Our target was a CARD domain-containing protein from Percomorphaceae, or possibly just one domain of it.

The target's sequence: MLFSVRSQFVDAVSDPVLNKMLDQLLQQDIINDEEKDSVATKTKADKARTLIDMVRKKGARASSDVIKLIRKLDVHLSEKLHLS

The starting nanobody, numbered sequentially along the chain: DVQLVESGGGLVNPGGSLRLSCAASGRTFSARNLGWFRQAPGKEREFVVAINSDGSTKDAVSLEGRFTISRDNAKNTVYLQINSLRPEDTAVYYCASEIFPLGPISSDESQYDYWGQGTLVTVSS

Structure prediction before any mutation:
Amino acid sequence: MLFSVRSQFVDAVSDPVLNKMLDQLLQQDIINDEEKDSVATKTKADKARTLIDMVRKKGARASSDVIKLIRKLDVHLSEKLHLS
Amino acid sequence: DVQLVESGGGLVNPGGSLRLSCAASGRTFSARNLGWFRQAPGKEREFVVAINSDGSTKDAVSLEGRFTISRDNAKNTVYLQINSLRPEDTAVYYCASEIFPLGPISSDESQYDYWGQGTLVTVSS
């Protein structure tokens, strides 16, 4: 569940991974252009918080998609968060 | 979300050929991996073939290249060409889609997020 890993995600995720996550989420219509733009202007920590909270509020399917995306983009982060 | 609808199944003679279609909804079709799986009566669902968003493909080695996948992004459609049909090819054929096409094409059905209802192919015995 994304809420249980929220603080660890914010602390551990890199800005390049966050940007790749935003690109993939937009490409698959999980977020729209306005949502991506609102996150992209923030500092790394605020970007991470906003992304994870926005996905949580979109529901269980979006949260599951983001977990899968983390596993694909950053195996080390996925292992640290116990997602695999 | 994506909806996948298979068509083209039916009864065919051994040695014949058949082309299945999978119509996909949604504007993200061209950015996804799509694949075909099949399930014969009393058996587990198995991988047949898949195609990447860049057009590269992966097929099940045991099927000896008799199954060819192609995609038409203008029509949001994926095709399965089945040649040299055998009675053991009798199965329900499912179209499936992987949402994030990152890394190698997977033959593991757990990596596929969206599934059609299937279309039945029967090869006379």

Every structure and outcome here came from a model's prediction, and none from an experiment.

## Round 1: A31S and D113G

For A31S with D113G, the model predicted severely impaired binding, with no reliable pose. In the binder's CDR1, A31 had rested against target Q27, while D113 in CDR3 had formed a salt bridge with target K68. Glycine removes that charge and loosens the backbone, a plausible cost, though we could not separate it from the serine's. The starting design remained the baseline.

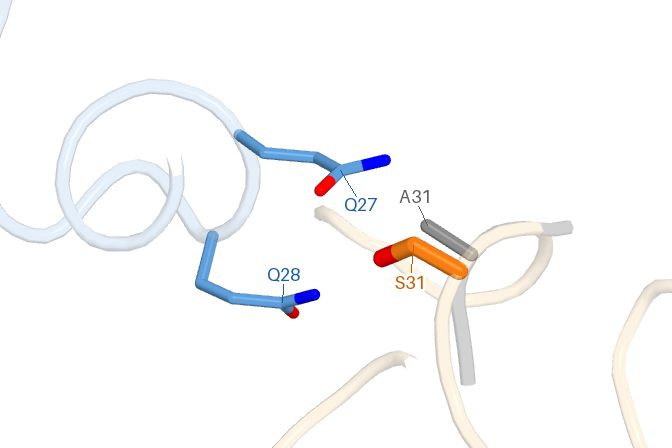
A31S near target Q27 and Q28, overlaid on the earlier pose, with the old side chain gray, the new one orange and target residues blue. In every panel, a dashed line is a polar contact in that particular model; the text counts only contacts that most of the models share.

## Round 2: T28A and L102Q

After T28A and L102Q, the binder was predicted to hold the target more tightly than the baseline did. The smaller alanine in CDR1 kept contact with target Q28 but let go of D29. In CDR3, leucine had leaned on target Q24, K72 and L73; glutamine stayed against K72 and hydrogen-bonded to Q24, suggesting that this spot welcomed an amide.

Elsewhere, binder D1 reached target R61, F100 traded target K72 for L25, and Q111 gained a backbone hydrogen bond with target K72, while D113 lost its salt bridge to target K68. Both substitutions were carried forward.

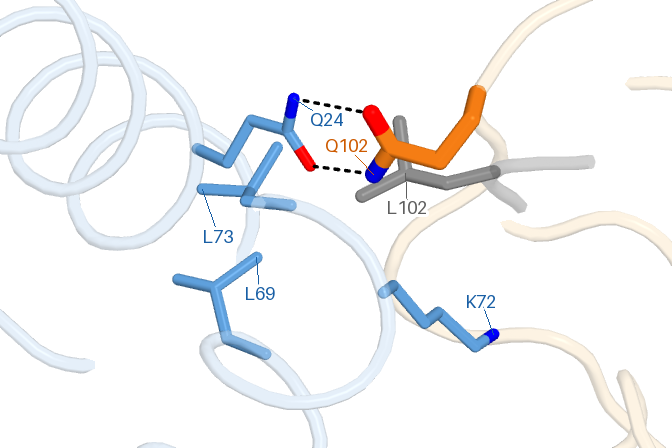
L102Q with target Q24, L69, K72 and L73.

## Round 3: A31T and E98D

A31T with E98D was expected to improve binding. Threonine kept the alanine's contact with target Q27 and added a hydrogen bond to Q28, as its combination of methyl and hydroxyl allows. In CDR3, the shorter aspartate preserved the salt bridge to target K72, while binder D1 stopped nestling against target R61. The new hydrogen bond was an appealing explanation, although either substitution could have contributed. Both joined the baseline.

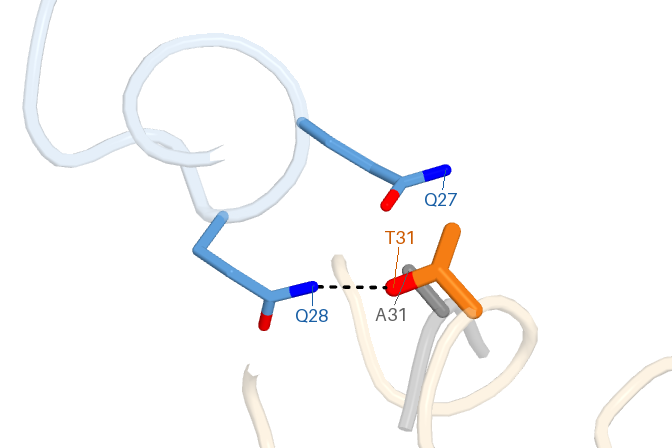
A31T with target Q27 and Q28.

## Round 4: I99Q and Q102L

Compared with the baseline, I99Q and Q102L produced far looser predicted binding, and the model could not place the binder with confidence. Binder I99 had made a backbone hydrogen bond to target Q28. Glutamine has the same backbone, so any harm there may have come through loop shape. Leucine at 102, meanwhile, could not supply the side-chain hydrogen bond to target Q24. We kept neither.

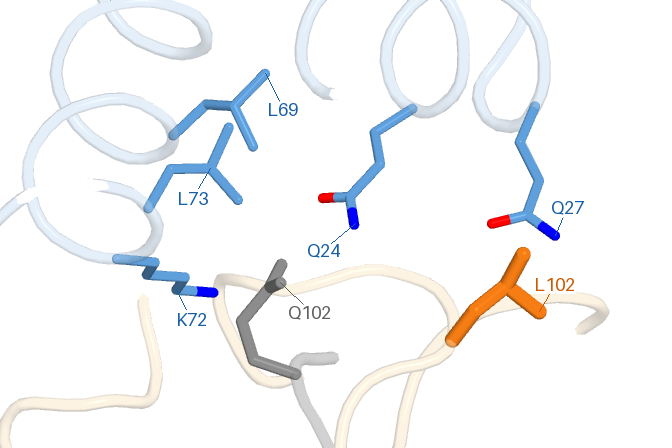
Q102L overlaid on the earlier pose, with target Q24, Q27, L69, K72 and L73.

## Round 5: R32E and I99V

The predicted binding outlook for R32E with I99V was negative. Binder R32 in CDR1 and the backbone of I99 had both hydrogen-bonded to target Q28; their replacements only grazed it. CDR1 also shifted its contacts: A28 left target Q28, and R27 switched its salt bridge from target D29 to D65. New backbone hydrogen bonds to target R61 and K72 apparently did not compensate, and the baseline stood.

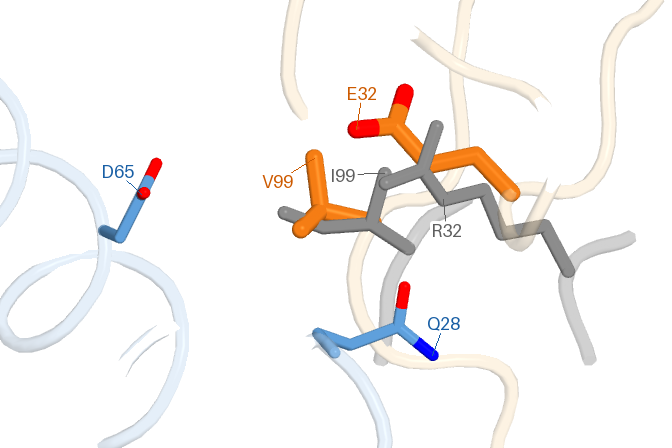
I99V and R32E with target Q28 and D65.

## Round 6: A28Q and Q111L

The model's output for A28Q with Q111L was greatly impaired binding, without a trustworthy pose. The binder's alanine had sat against the target's Q28, where a longer side chain may have been awkward. Binder Q111 in CDR3 had made a backbone hydrogen bond with target K72, which leucine might have disturbed indirectly. Either could have been responsible, and both were dropped.

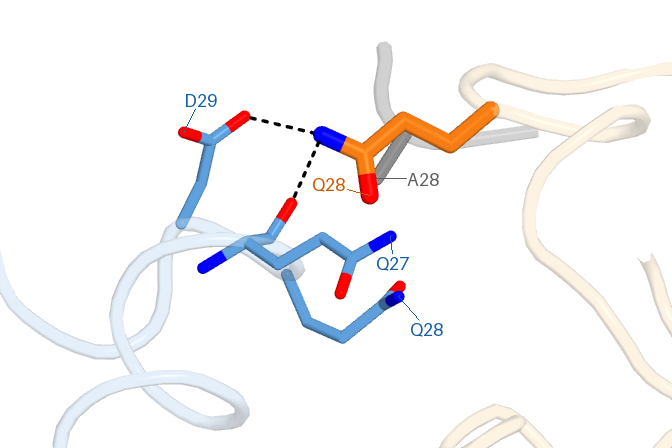
Binder substitution A28Q with target Q27, Q28 and D29.

## Round 7: F100P and Y114L

After F100P and Y114L, the binder's predicted hold was much looser, and no convincing pose emerged. Look at what these CDR3 aromatics had been doing. F100 lay against target Q24, L25, Q28, I30, D65 and L69, a patch spanning two helices and a loop. Y114 touched target R61 and hydrogen-bonded to D65. Proline offers much less surface and constrains the backbone, and leucine has no hydroxyl. The baseline was unchanged.

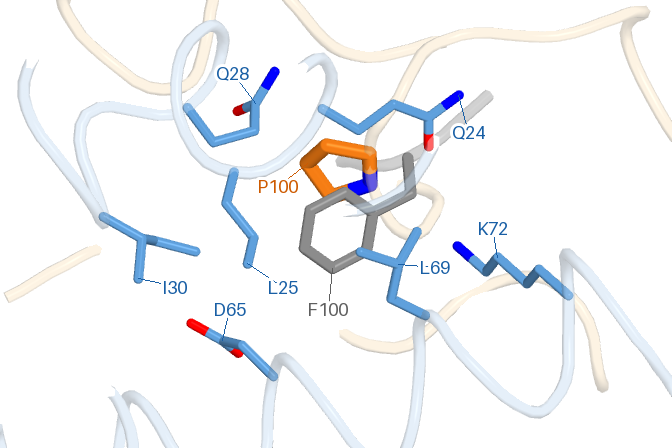
F100P overlaid on the earlier pose, with target Q24, L25, Q28, I30, D65, L69 and K72.

## Round 8: T31F and Y114S

T31F with Y114S was expected to weaken binding substantially. Phenylalanine still touched target Q27 but could not make threonine's hydrogen bond to Q28, and neighboring binder R32 lost its bond to Q28 too. Serine at 114 made no lasting contact where tyrosine had reached target R61 and D65. Binder F100 also slipped off target L25 and met K68. The damage may have been shared between the loops, and we kept neither substitution.

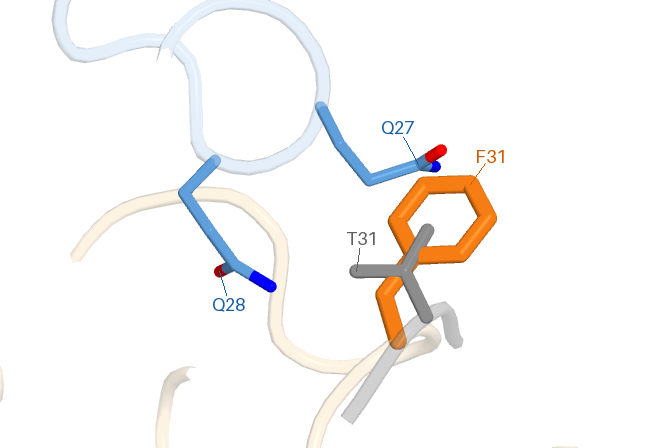
T31F with target Q27 and Q28.

## Round 9: N33D

N33D produced roughly equivalent predicted binding to the baseline. Neither asparagine nor aspartate at this CDR1 position touched the target consistently, so the new charge presumably had no partner there. Binder F100 lost contact with target L25, suggesting that this particular contact was dispensable. We retained the asparagine.

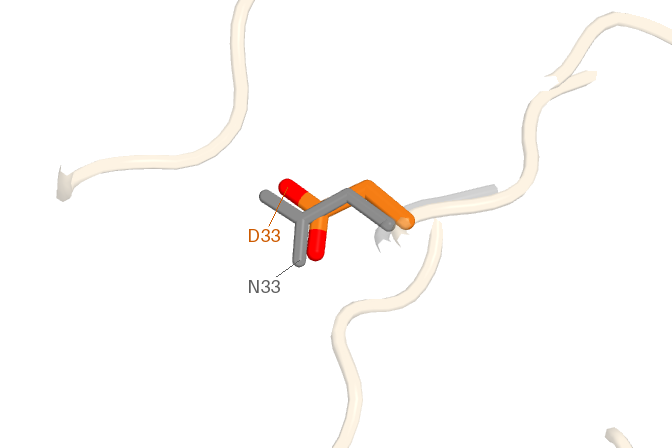
N33D, with no target residue close enough to draw.

## Round 10: F100K and Q102R

For F100K with Q102R, the predicted outlook was strongly negative, and the model found no dependable pose. Lysine replaced the ring that had covered target L25, I30 and L69, and arginine replaced the amide bonded to target Q24. Both brought positive charge near target K72, so repulsion may have compounded the loss of hydrophobic contact. Neither was adopted.

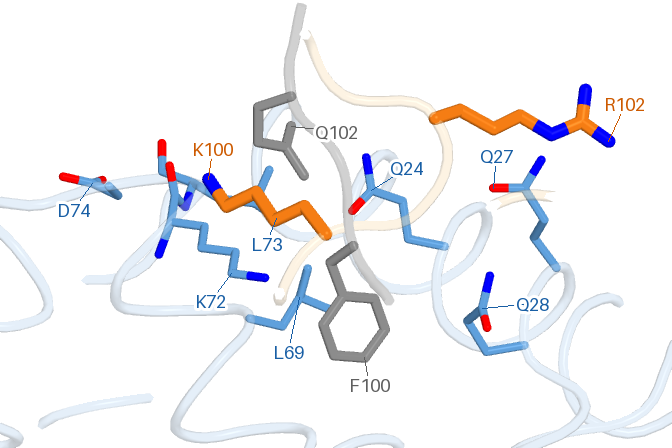
F100K and Q102R overlaid on the earlier pose, with target Q24, Q27, Q28, L69, K72, L73 and D74.

## Round 11: F100D and Y114D

For F100D with Y114D, the model returned sharply impaired binding and an uncertain pose. A small carboxylate at 100 was probably a poor match for the greasy patch the phenylalanine had occupied. Both new acids also replaced residues that had contacted target D65, inviting repulsion. We stayed with the baseline.

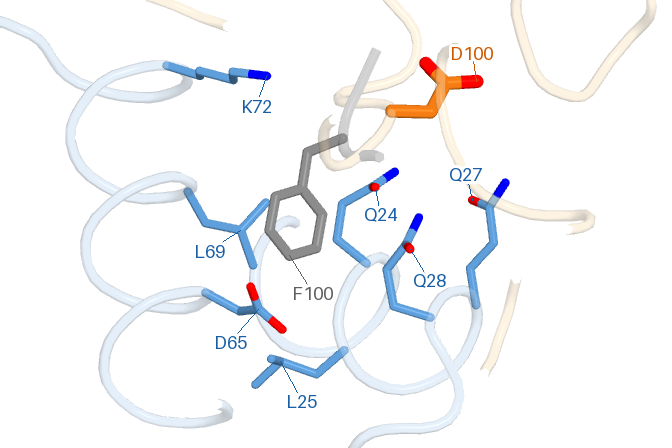
F100D with target Q24, L25, Q27, Q28, D65, L69 and K72.

## Round 12: R32N and D98F

After R32N and D98F, the binder was predicted to hold on far more loosely, with no well-supported pose. Asparagine may have been too short to reproduce arginine's hydrogen bond to target Q28. Phenylalanine could not form the salt bridge to target K72 that both glutamate and aspartate had supplied at binder position 98. Both substitutions were set aside.

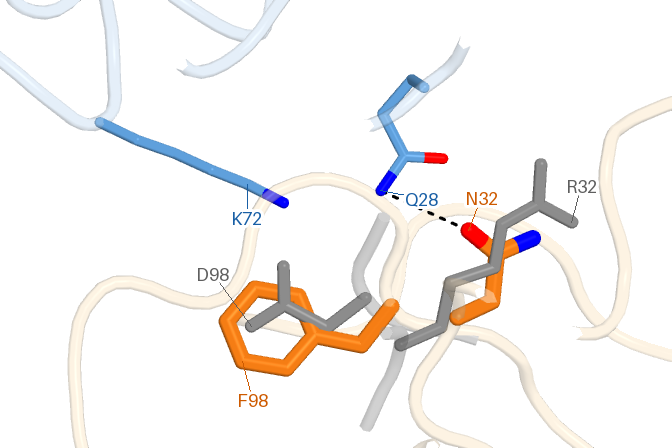
D98F and R32N with target Q28 and K72.

## Round 13: D113S

D113S was expected to weaken binding. In the baseline, this aspartate lay against target K68, made a backbone hydrogen bond with it and formed a salt bridge to K72. Serine exchanged all that for a backbone hydrogen bond with target R61. Binder D1 lost a salt bridge to R61, and F100 took over from Q111 in bonding to target K72. This lone substitution suggested that an acid at 113 helped seat CDR3 against the target's lysines, and the aspartate stayed.

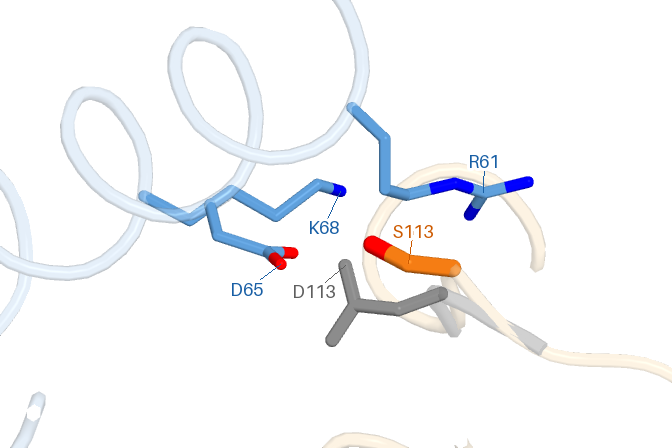
D113S with target R61, D65 and K68, the old binder overlaid on the new pose.

## Round 14: T31L

Set against the baseline, T31L produced looser predicted binding. This was a clean comparison: leucine kept the contact with target Q27, lost the hydrogen bond to Q28 and changed no other contacts. Threonine's hydroxyl therefore seemed to matter, although serine's showing in round 1, alongside D113G, warned that a hydroxyl was no guarantee. We kept T31.

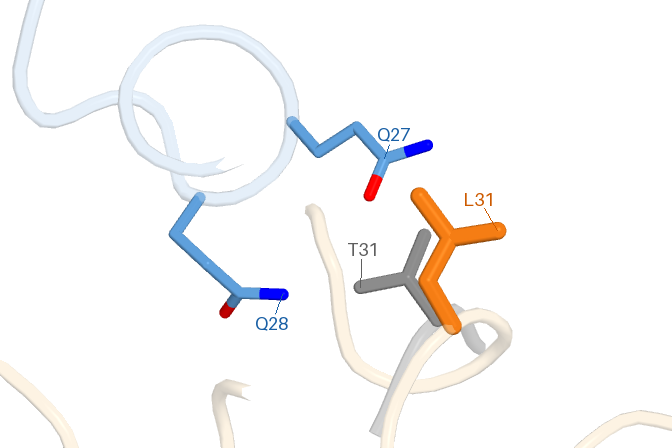
T31L with target Q27 and Q28.

## Round 15: R32Q and Y114D

The predicted outlook for R32Q with Y114D was about neutral. Glutamine merely brushed target Q28, where arginine had hydrogen-bonded, and aspartate gave up the tyrosine's contacts with target R61 and D65 for a glancing touch on K68. Binder V2 met target R61, and binder R27 moved its salt bridge from target D29 to D65, approaching the like-charged R61.

That rearrangement may have compensated. Evidently neither R32 nor Y114 was indispensable, which pointed toward F100D as the main problem in round 11. The baseline did not change.

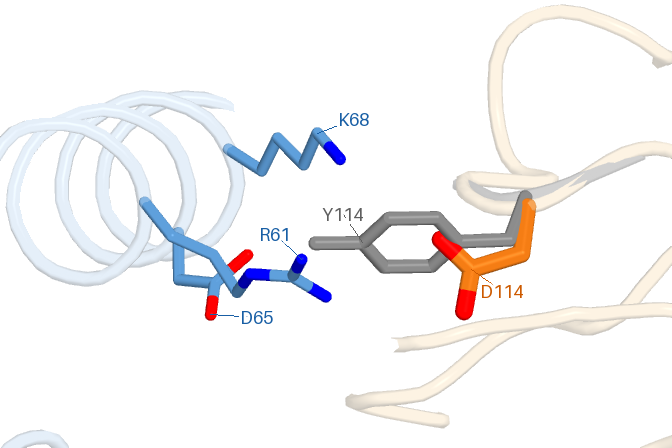
Y114D with target R61, D65 and K68.

## Round 16: R32H and Q102L

The model's verdict on R32H with Q102L was heavily impaired binding. Histidine preserved the hydrogen bond to target Q28. Leucine lost the one to target Q24, instead resting on Q24, K72 and L73, as in the starting design. Binder A28 and F100 lost contact with target Q28 and L25, respectively, and R27 again swung from target D29 to D65. Q102L had now featured in two steep predicted declines, but never alone, and the contacts did not fully explain their size. We kept neither substitution.

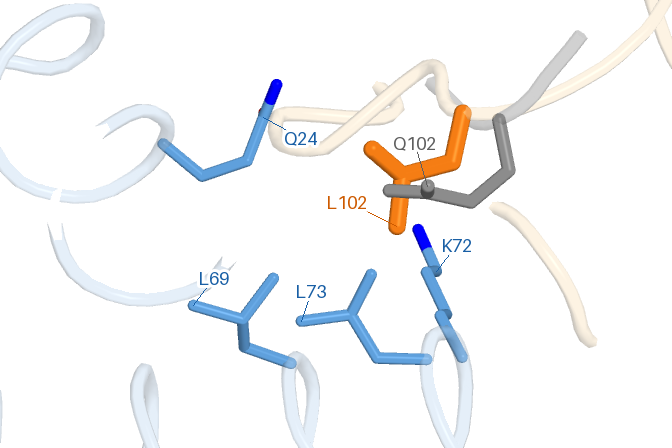
Q102L with target Q24, L69, K72 and L73.

## Round 17: F100Q

After F100Q, the binder's predicted grip was far looser, and the model could not settle on a pose. Here position 100 changed alone, and without adding a charge. Glutamine lacks the broad, nonpolar face that had covered target L25, I30 and L69. Together with the proline, lysine and aspartate variants, this argued that the ring anchored the interface. F100 remained.

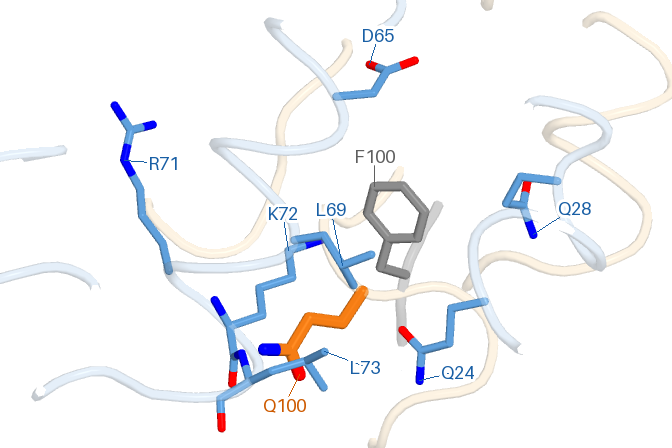
F100Q overlaid on the earlier pose, with target Q24, Q28, D65, L69, R71, K72 and L73.

## Round 18: S56R

S56R was expected to improve binding. Yet neither serine nor arginine at this CDR2 position made a persistent contact with the target, so the contacts offered no explanation. The substitution joined the baseline.

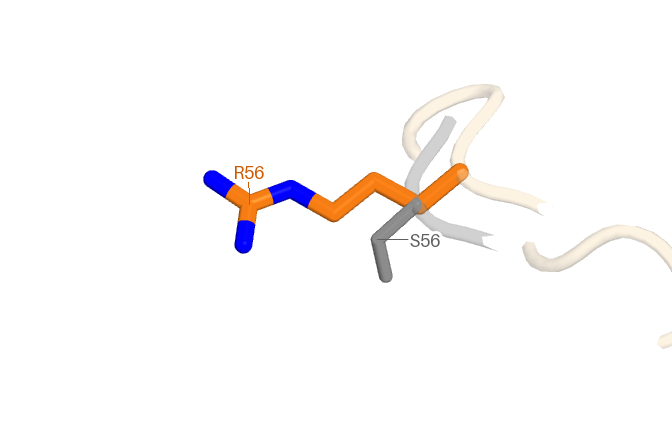
S56R, with no target residue close enough to draw.

## What the predictions favored

The best design came from round 18 and carried T28A, A31T, S56R, E98D and L102Q. Its predicted binding was far better than the starting design's, though the modelled interface was only moderately confident.

Its sequence: DVQLVESGGGLVNPGGSLRLSCAASGRAFSTRNLGWFRQAPGKEREFVVAINSDGRTKDAVSLEGRFTISRDNAKNTVYLQINSLRPEDTAVYYCASDIFPQGPISSDESQYDYWGQGTLVTVSS

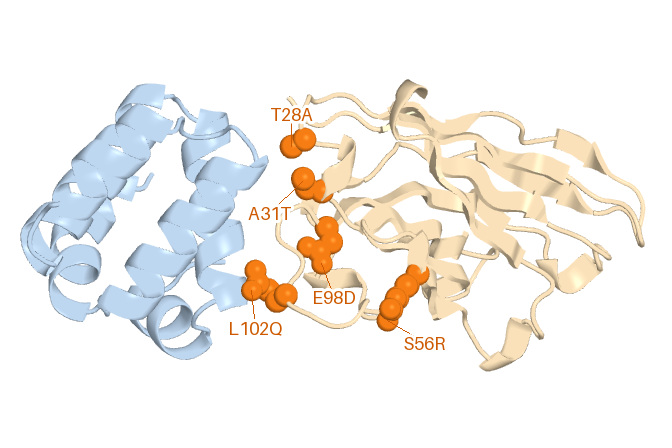
The whole final complex, with the target pale blue, the binder pale orange and side chains that differ from the start shown as orange spheres.

So what did this target want? Above all, the predictions favored phenylalanine at binder position 100, set against target L25, I30 and L69. Around it, they favored acids at binder 98 and 113, facing target K72 and K68, and polar partners for the target's glutamines: binder T31 and the I99 backbone for Q28, and binder Q102 for Q24. The evidence was most direct for F100, T31 and D113, each of which was changed alone. Alanine at 28 and the choices at 98, 99 and 102 rested on paired substitutions.

Binder R32 and Y114 contributed hydrogen bonds but could be exchanged together for glutamine and aspartate at little predicted cost, and R56 was favored for reasons the contacts did not reveal. The predictions argued against polar, charged or proline residues at 100, bulky hydrophobic residues at 31 and removing the acid at 113. More tentatively, they discouraged losing the acid at 98 or returning to leucine at 102.